User: Which surface of the target, a BON domain-containing protein from Blastopirellula, does this nanobody cover?

Target: MNAISTELEIMAGEDRRASSDAILTTAARQLLDASGRAELSRLYCAACDGEVVLCGTVPTDTLKLSAVRLVSRLTSVRRVSDFIEVAH

Starting nanobody: EVQLLESGGGEVQPGGSLRLSCAASGFTFSSSSMSWYRQAPGKQREWVSEIDPDGSTEYAESVKGRFTISRDNAKNTLYLQMSSLRAEDTAVYYCAKLGAPGPNTFELHWGQGTLVTVKP

Structure prediction before any mutation:
């Protein structure tokens, strides 16, 4: 019972994190899409444990910073990793 | 070291007003975007407002028309003027700055917060 209970608690913790990651990824996706900027809609975003990774290309530093700032407003975001490239 | 110290919280009646202040140090305030967040009891942190170095402002829909963010770069101070306060505005209010602890990495820095209580 204790070994089974411990494994179930570990699996529940992994399920909660995977669910939280999916929720945060969806929220970040929706926020970038709702920005009204096609350049931000084309960015890749994914969340893991409160960290959101952003990848892709935008034409300006202003758009790059806008993406980081928008995503940072989300409740669960602990950190943003910005791998967006600026294509002049 | 980034330091942010909020003040000006207190108890108010519905419809009342408060002005929050945030004393900032440890970074170039005049070139930084600054934000207010709040956290109500038992709820998650919520973005409230942001002001850029050029003075451009942005507000959450829930506070538009009632709250005004401003900054005084000579005093390294961020402000939030709150009016028409409602019970749902009850929260700890935090001043925040987006920090860059490493390359390509951003995290929010917060102050300790100041409590605003709107009595029903």
């Amino acid at each position: 019972m204790n070994a089974i209970s411990t494994e179930l608690e570990i699996m529940a913790g992994e399920d909660r994190r995977a669910s939280s990651d999916a929720i945060l990824t969806t929220a970040a996706r929706q926020l970038l899409d709702a920005s009204g900027r096609a350049e931000l809609s084309r960015l890749y975003c994914a969340a893991c444990d409160g960290e959101v990774v952003l990848c892709g290309t935008v034409p300006t530093d202003t758009l790059k910073l806008s993406a980081v700032r928008l995503v940072s407003r989300l409740t669960s975001v602990r950190r943003v990793s910005d791998f967006i490239e600026v294509a002049h | 070291e980034v330091q942010l110290l909020e003040s000006g919280g207190g108890e108010v009646q519905p419809g009342g007003s408060l002005r929050l202040s945030c004393a900032a140090s440890g970074f170039t305030f005049s070139s930084s975007s600054m934000s207010w967040y709040r956290q109500a009891p038992g709820k998650q942190r919520e973005w409230v407002s942001e002001i850029d170095p050029d003075g451009s402002t942005e507000y959450a829909e829930s506070v538009k028309g009632r709250f005004t963010i401003s900054r005084d770069n000579a005093k390294n101070t961020l402000y939030l003027q709150m009016s028409s306060l409602r019970a749902e505005d009850t929260a700890v209010y935090y001043c925040a700055k987006l920090g860059a602890p490493g390359p390509n990495t951003f995290e929010l820095h917060w102050g300790q917060g100041t409590l605003v209580t709107v009595k029903p």

Reply: It covers a target helix bearing V68, R69, S72 and R73, the following loop around T75, and a strand from R79 to D82, with F83 just beyond. Numbering is sequential along each chain, not an antibody scheme. Every structure and binding effect here is computed rather than measured. Each round is compared with the parent sequence, the best design so far.

User: Is binding enhanced by T105M in the binder's CDR3?

Reply: No, predicted binding is essentially unaltered. Methionine rests against target R79 just as threonine does, so its longer side chain seems to add little. The parent sequence stays.

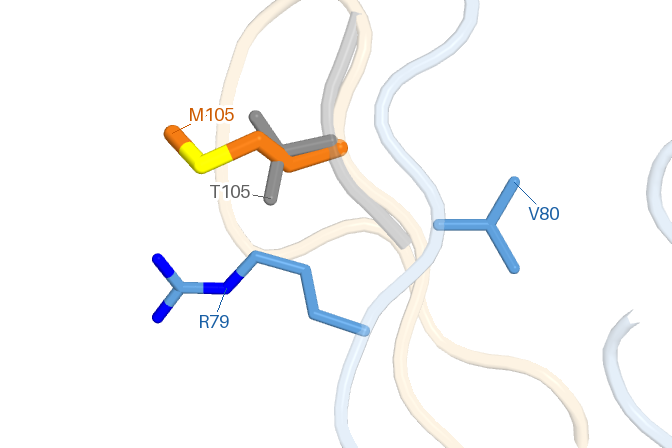
T105M beside target R79 and V80, with the old side chain gray, the new one orange and target residues blue. Here and below, any dashes link polar atoms that lie close in one sampled model; only those that persist from model to model count as bonds in the text.

User: Would you expect D52Q/L108K to help the binder engage the target?

Reply: Yes, it should help, and both mutations are carried forward. In CDR3, L108 only grazes target S72, whereas lysine hydrogen-bonds to the backbone of S72, L74 and V77 and pairs its own backbone with R78. An amine suits the exposed carbonyls at a helix end. In CDR2, Q52 trades a salt bridge with target R69 for a hydrogen bond and packing. Binder Y37 and L98 also reach the helix, while Q44 leaves target T75. Neither mutation can take sole credit.

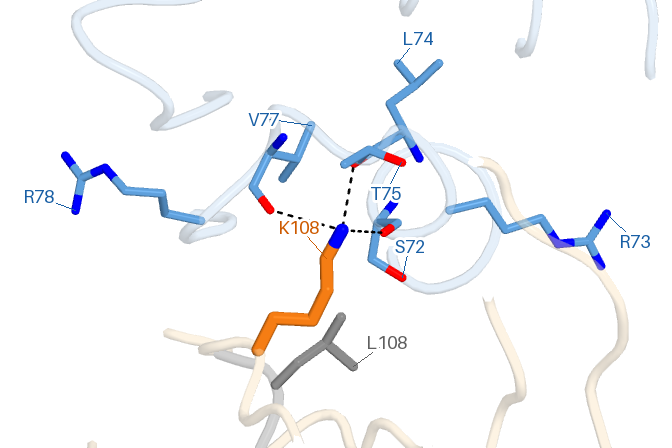
L108K with target S72, L74, V77 and R78.

User: Does N104K/E107Q hurt or help?

Reply: It hurts predicted binding greatly and is dropped. Binder K104 keeps asparagine's backbone bond to target D82 and contact with F83. Nearby in CDR3, Q107 loses glutamate's packing and salt bridge with target R79, which is the likelier cause.

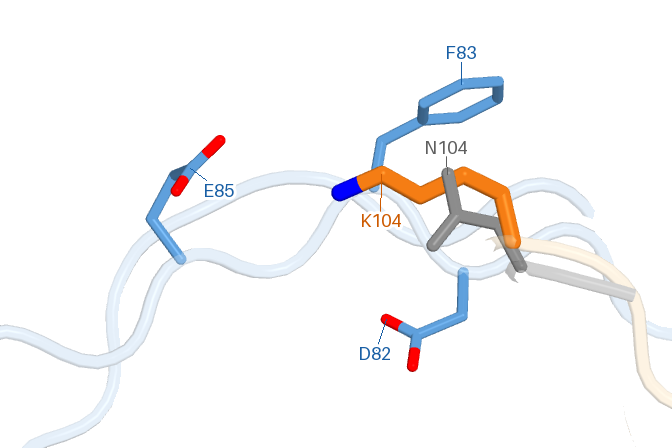
N104K near target D82 and F83.

User: Predict the outcome of E107D/K108S on complex formation.

Reply: Complex formation is predicted to be strongly disfavoured, so the parent sequence stands. Shorter side chains might fail to reach target R79 and the backbone around the helix end, but the variant cannot be placed reliably, leaving its contacts unknown.

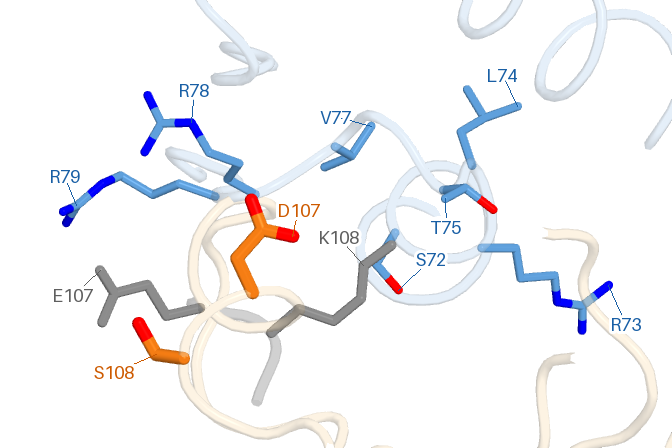
E107D/K108S laid onto the parent's pose, near target S72, L74, V77 and R79.

User: Does N104T/T105Q lose or gain affinity?

Reply: It loses predicted affinity and is set aside. Binder T104 retains the contacts with target D82 and F83, while Q105 replaces packing against R79 with a hydrogen bond. These contacts do not explain the loss.

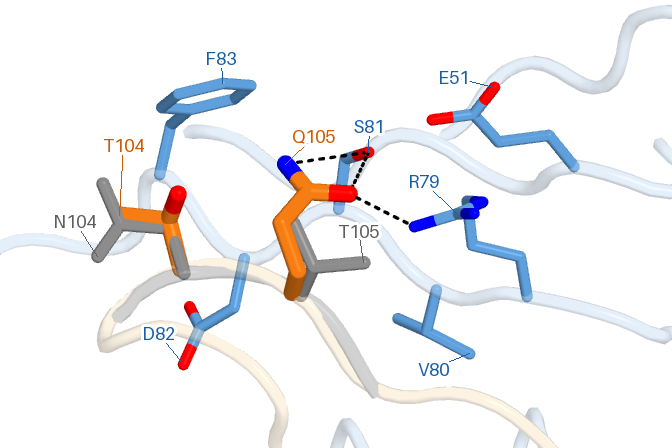
N104T/T105Q beside target R79, D82 and F83.

User: What does F106D/E107K do to the strength of the complex?

Reply: It greatly weakens the modelled complex and is not kept. In CDR3, F106 lies against target V68 and D82 and pairs with the V80 backbone; aspartate does neither. Binder K107 loses the salt bridge and brings positive charge near target R78 and R79. The loop appears to shift, with binder P101 and G102 making contact as L98 loses its packing and N104 its backbone bond.

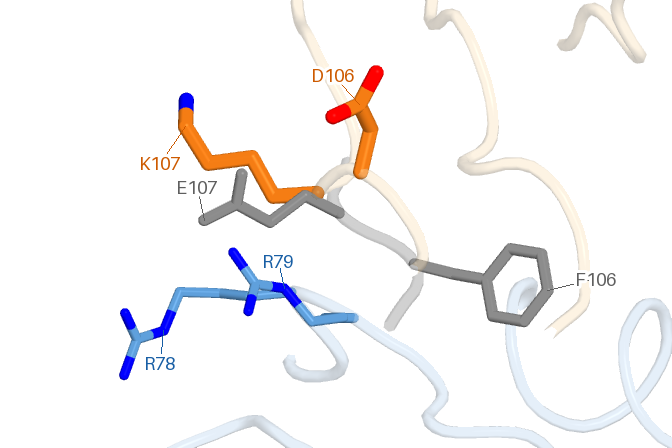
F106D/E107K near target R78 and R79, with the old binder laid onto the new pose.

User: Is binding enhanced by S33Y in CDR1?

Reply: Yes, predicted binding is enhanced, and Y33 joins the parent sequence. The parent's serine scarcely reaches target R69, whereas tyrosine packs against it. The ring probably offers a broad surface for arginine's long side chain.

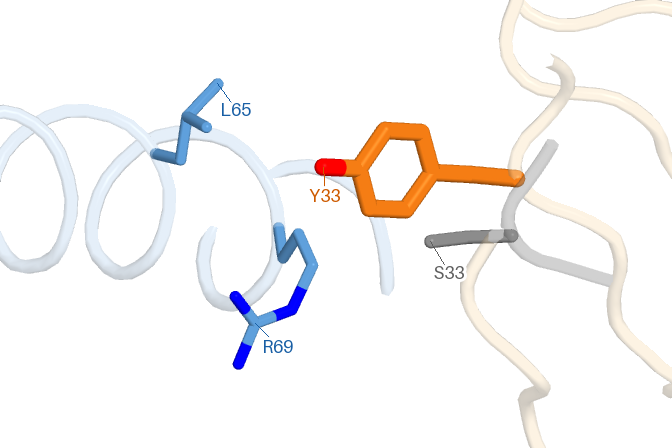
S33Y with target L65 and R69.

User: Would you expect Q52D to help engagement?

Reply: No, predicted engagement seems unaffected, so Q52 stays. Aspartate restores the salt bridge to target R69 in place of glutamine's packing, apparently an even trade. This suggests that L108K supplies most of the benefit of D52Q/L108K.

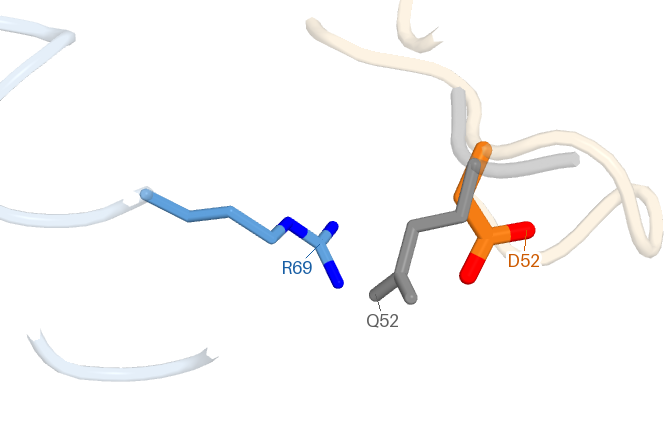
Q52D beside target R69.

User: Say whether F106Y/K108N hurts or helps binding.

Reply: Neither, as predicted, and the parent sequence is unchanged. Binder Y106 keeps phenylalanine's contacts and adds target L65. Binder N108 still bonds to the target's S72 backbone but lets go of L74, V77 and R78, and binder Y37 and L98 also lose contacts. Gains and losses may cancel.

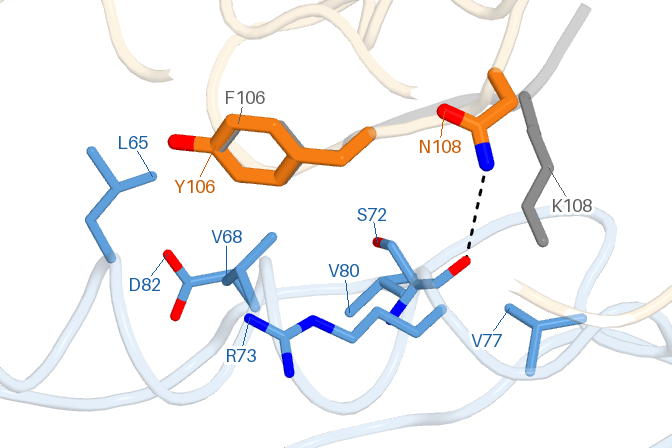
F106Y/K108N with target L65, V68, S72 and V77.

User: How does L98T in CDR3 affect complex formation?

Reply: It is predicted to be strongly disfavoured, so L98 stays. Leucine sits against target S72, which the shorter, more polar threonine hardly reaches. That contact also disappears with F106Y/K108N at no net cost, so leucine may additionally support the shape of CDR3.

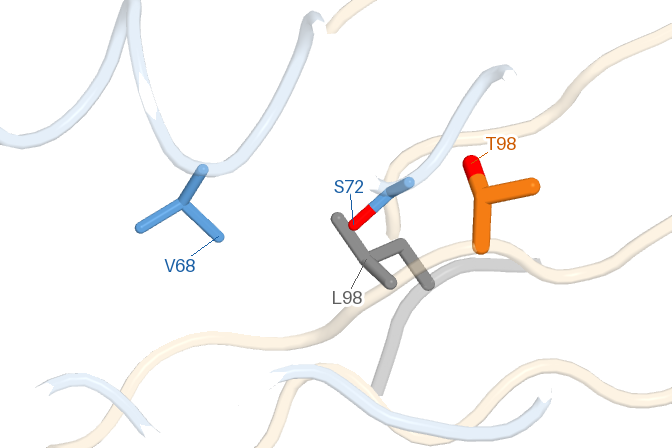
L98T near target V68 and S72.

User: Does Y33V/K108L lose or gain affinity against the parent sequence?

Reply: It loses computed affinity and is discarded. Binder V33 still touches target R69, but L108 has no amine and gives up lysine's bonds around the helix end. Binder Y37 also loses its bond to target R73. The lysine probably matters, though removing the ring at 33 may contribute.

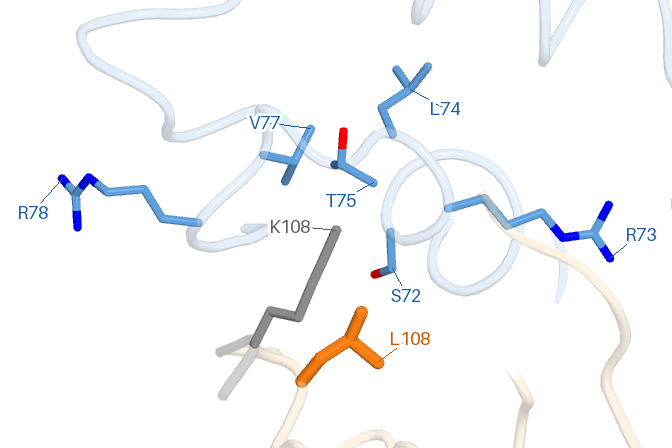
K108L with target S72, L74, V77 and R78.

User: What does E50Q/F106M do to the complex?

Reply: It is predicted to weaken it severely, and neither mutation is kept. No dependable binding geometry emerges. Plausibly, neutralising E50 in CDR2 costs its salt bridges to target R69 and R73, while methionine replaces a flat ring against V68 with a flexible chain.

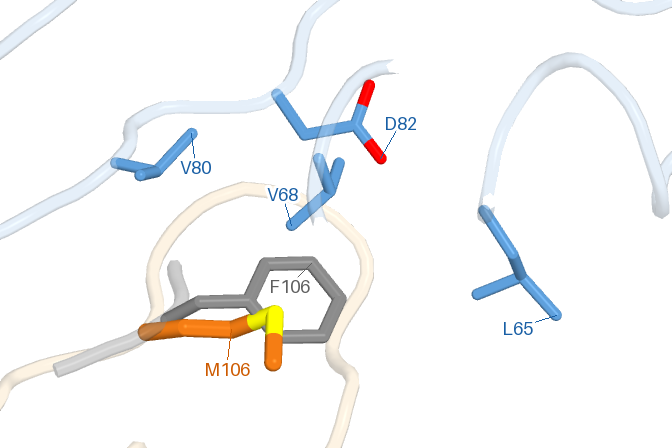
F106M with target L65, V68, V80 and D82.

User: Is binding enhanced by A100K/F106Y?

Reply: Yes, modelled binding is enhanced, and both mutations enter the parent sequence. CDR3 position 100 makes no lasting target contact as alanine or lysine, and Y106 repeats phenylalanine's contacts with target V68, V80 and D82. The contacts explain neither the gain nor which mutation provides it.

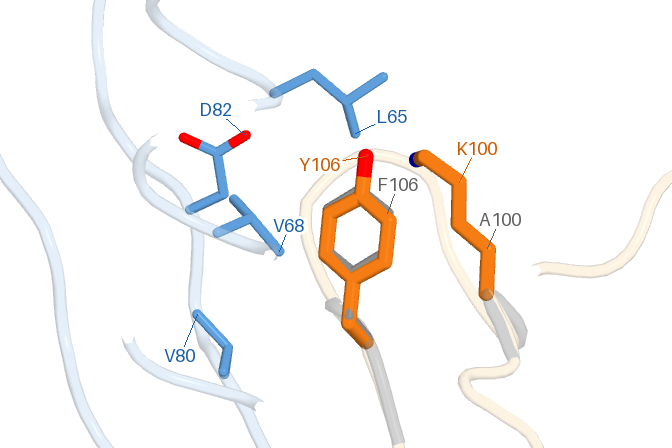
A100K/F106Y with target V68, V80 and D82.

User: Should N104S help the binder engage?

Reply: No, engagement looks unaffected in the prediction, and N104 remains. Serine keeps the contact with target F83 and the bond to D82, which runs between backbones and so need not depend on asparagine.

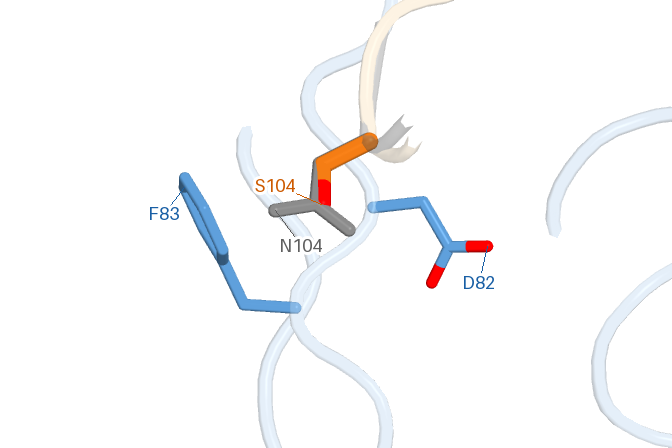
N104S beside target D82 and F83.

User: Does Y106H/K108F hurt or help?

Reply: It is expected to hurt badly and is dropped. Binder H106 preserves tyrosine's contacts and adds a hydrogen bond to target D82. Binder F108 leans on target S72 but loses lysine's hydrogen bonds, and framework Y37 and R45 lose bonds to target R73 and T75. That points toward K108F without isolating it.

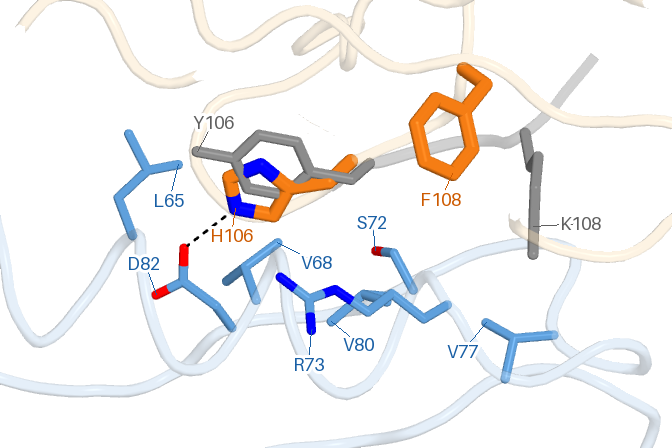
Y106H/K108F with target V68, S72, V77 and D82.

User: Predict the effect of Y33L/Q52N on complex formation.

Reply: It is predicted to be unaffected, so the parent sequence holds. Both new residues still lie against target R69. Binder position 33 loses target L65, and binder E58 loses its salt bridges to R69 and R73, without evident net cost.

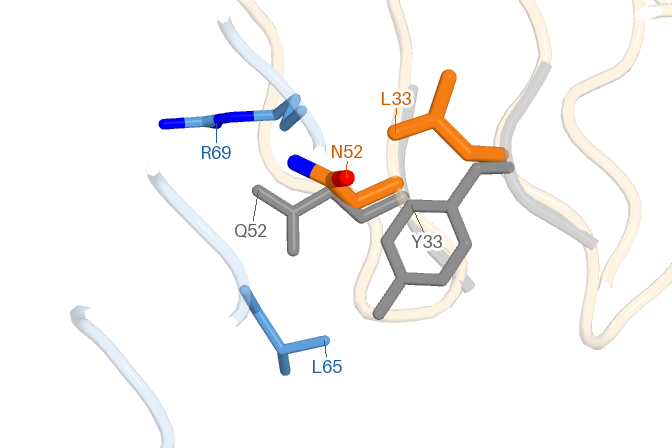
Y33L/Q52N near target L65 and R69.

User: Which design ranks best overall?

Reply: The S33Y/D52Q/A100K/F106Y/L108K variant, which has a confidently modelled interface and is predicted to bind far better than the start.

Its sequence: EVQLLESGGGEVQPGGSLRLSCAASGFTFSSSYMSWYRQAPGKQREWVSEIQPDGSTEYAESVKGRFTISRDNAKNTLYLQMSSLRAEDTAVYYCAKLGKPGPNTYEKHWGQGTLVTVKP

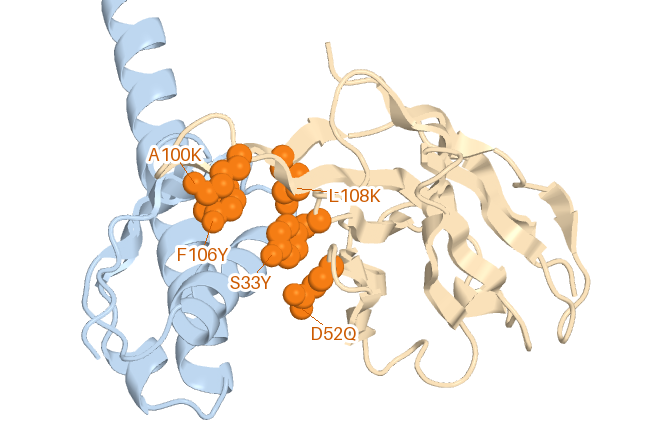
The whole complex, with the target pale blue, the binder pale orange and side chains differing from the start as orange spheres.

User: What does this target want from a binder?

Reply: The predictions favour a CDR3 that pairs backbones with target D82, V80 and R78 through binder positions 104, 106 and 108. Within that loop, they favour tyrosine or phenylalanine at 106 against target V68, glutamate at 107 facing R79, lysine at 108 bonding to the helix end, and leucine at 98 beside S72.

Along the helix, they favour a sizeable side chain at binder 33, tyrosine or perhaps leucine, against target R69. Binder E50 complements R69 and R73, while framework Y37 and W47 lie against R73. Binder 52 accepts glutamine or aspartate, and N104S and T105M are each tolerated, although N104T/T105Q is not.

The clearest thing to avoid is threonine at 98. Designs also fare worse when they replace E50 or E107, put aspartate, methionine or histidine at 106, or put serine or a hydrophobic residue at 108, though that evidence comes from paired mutations.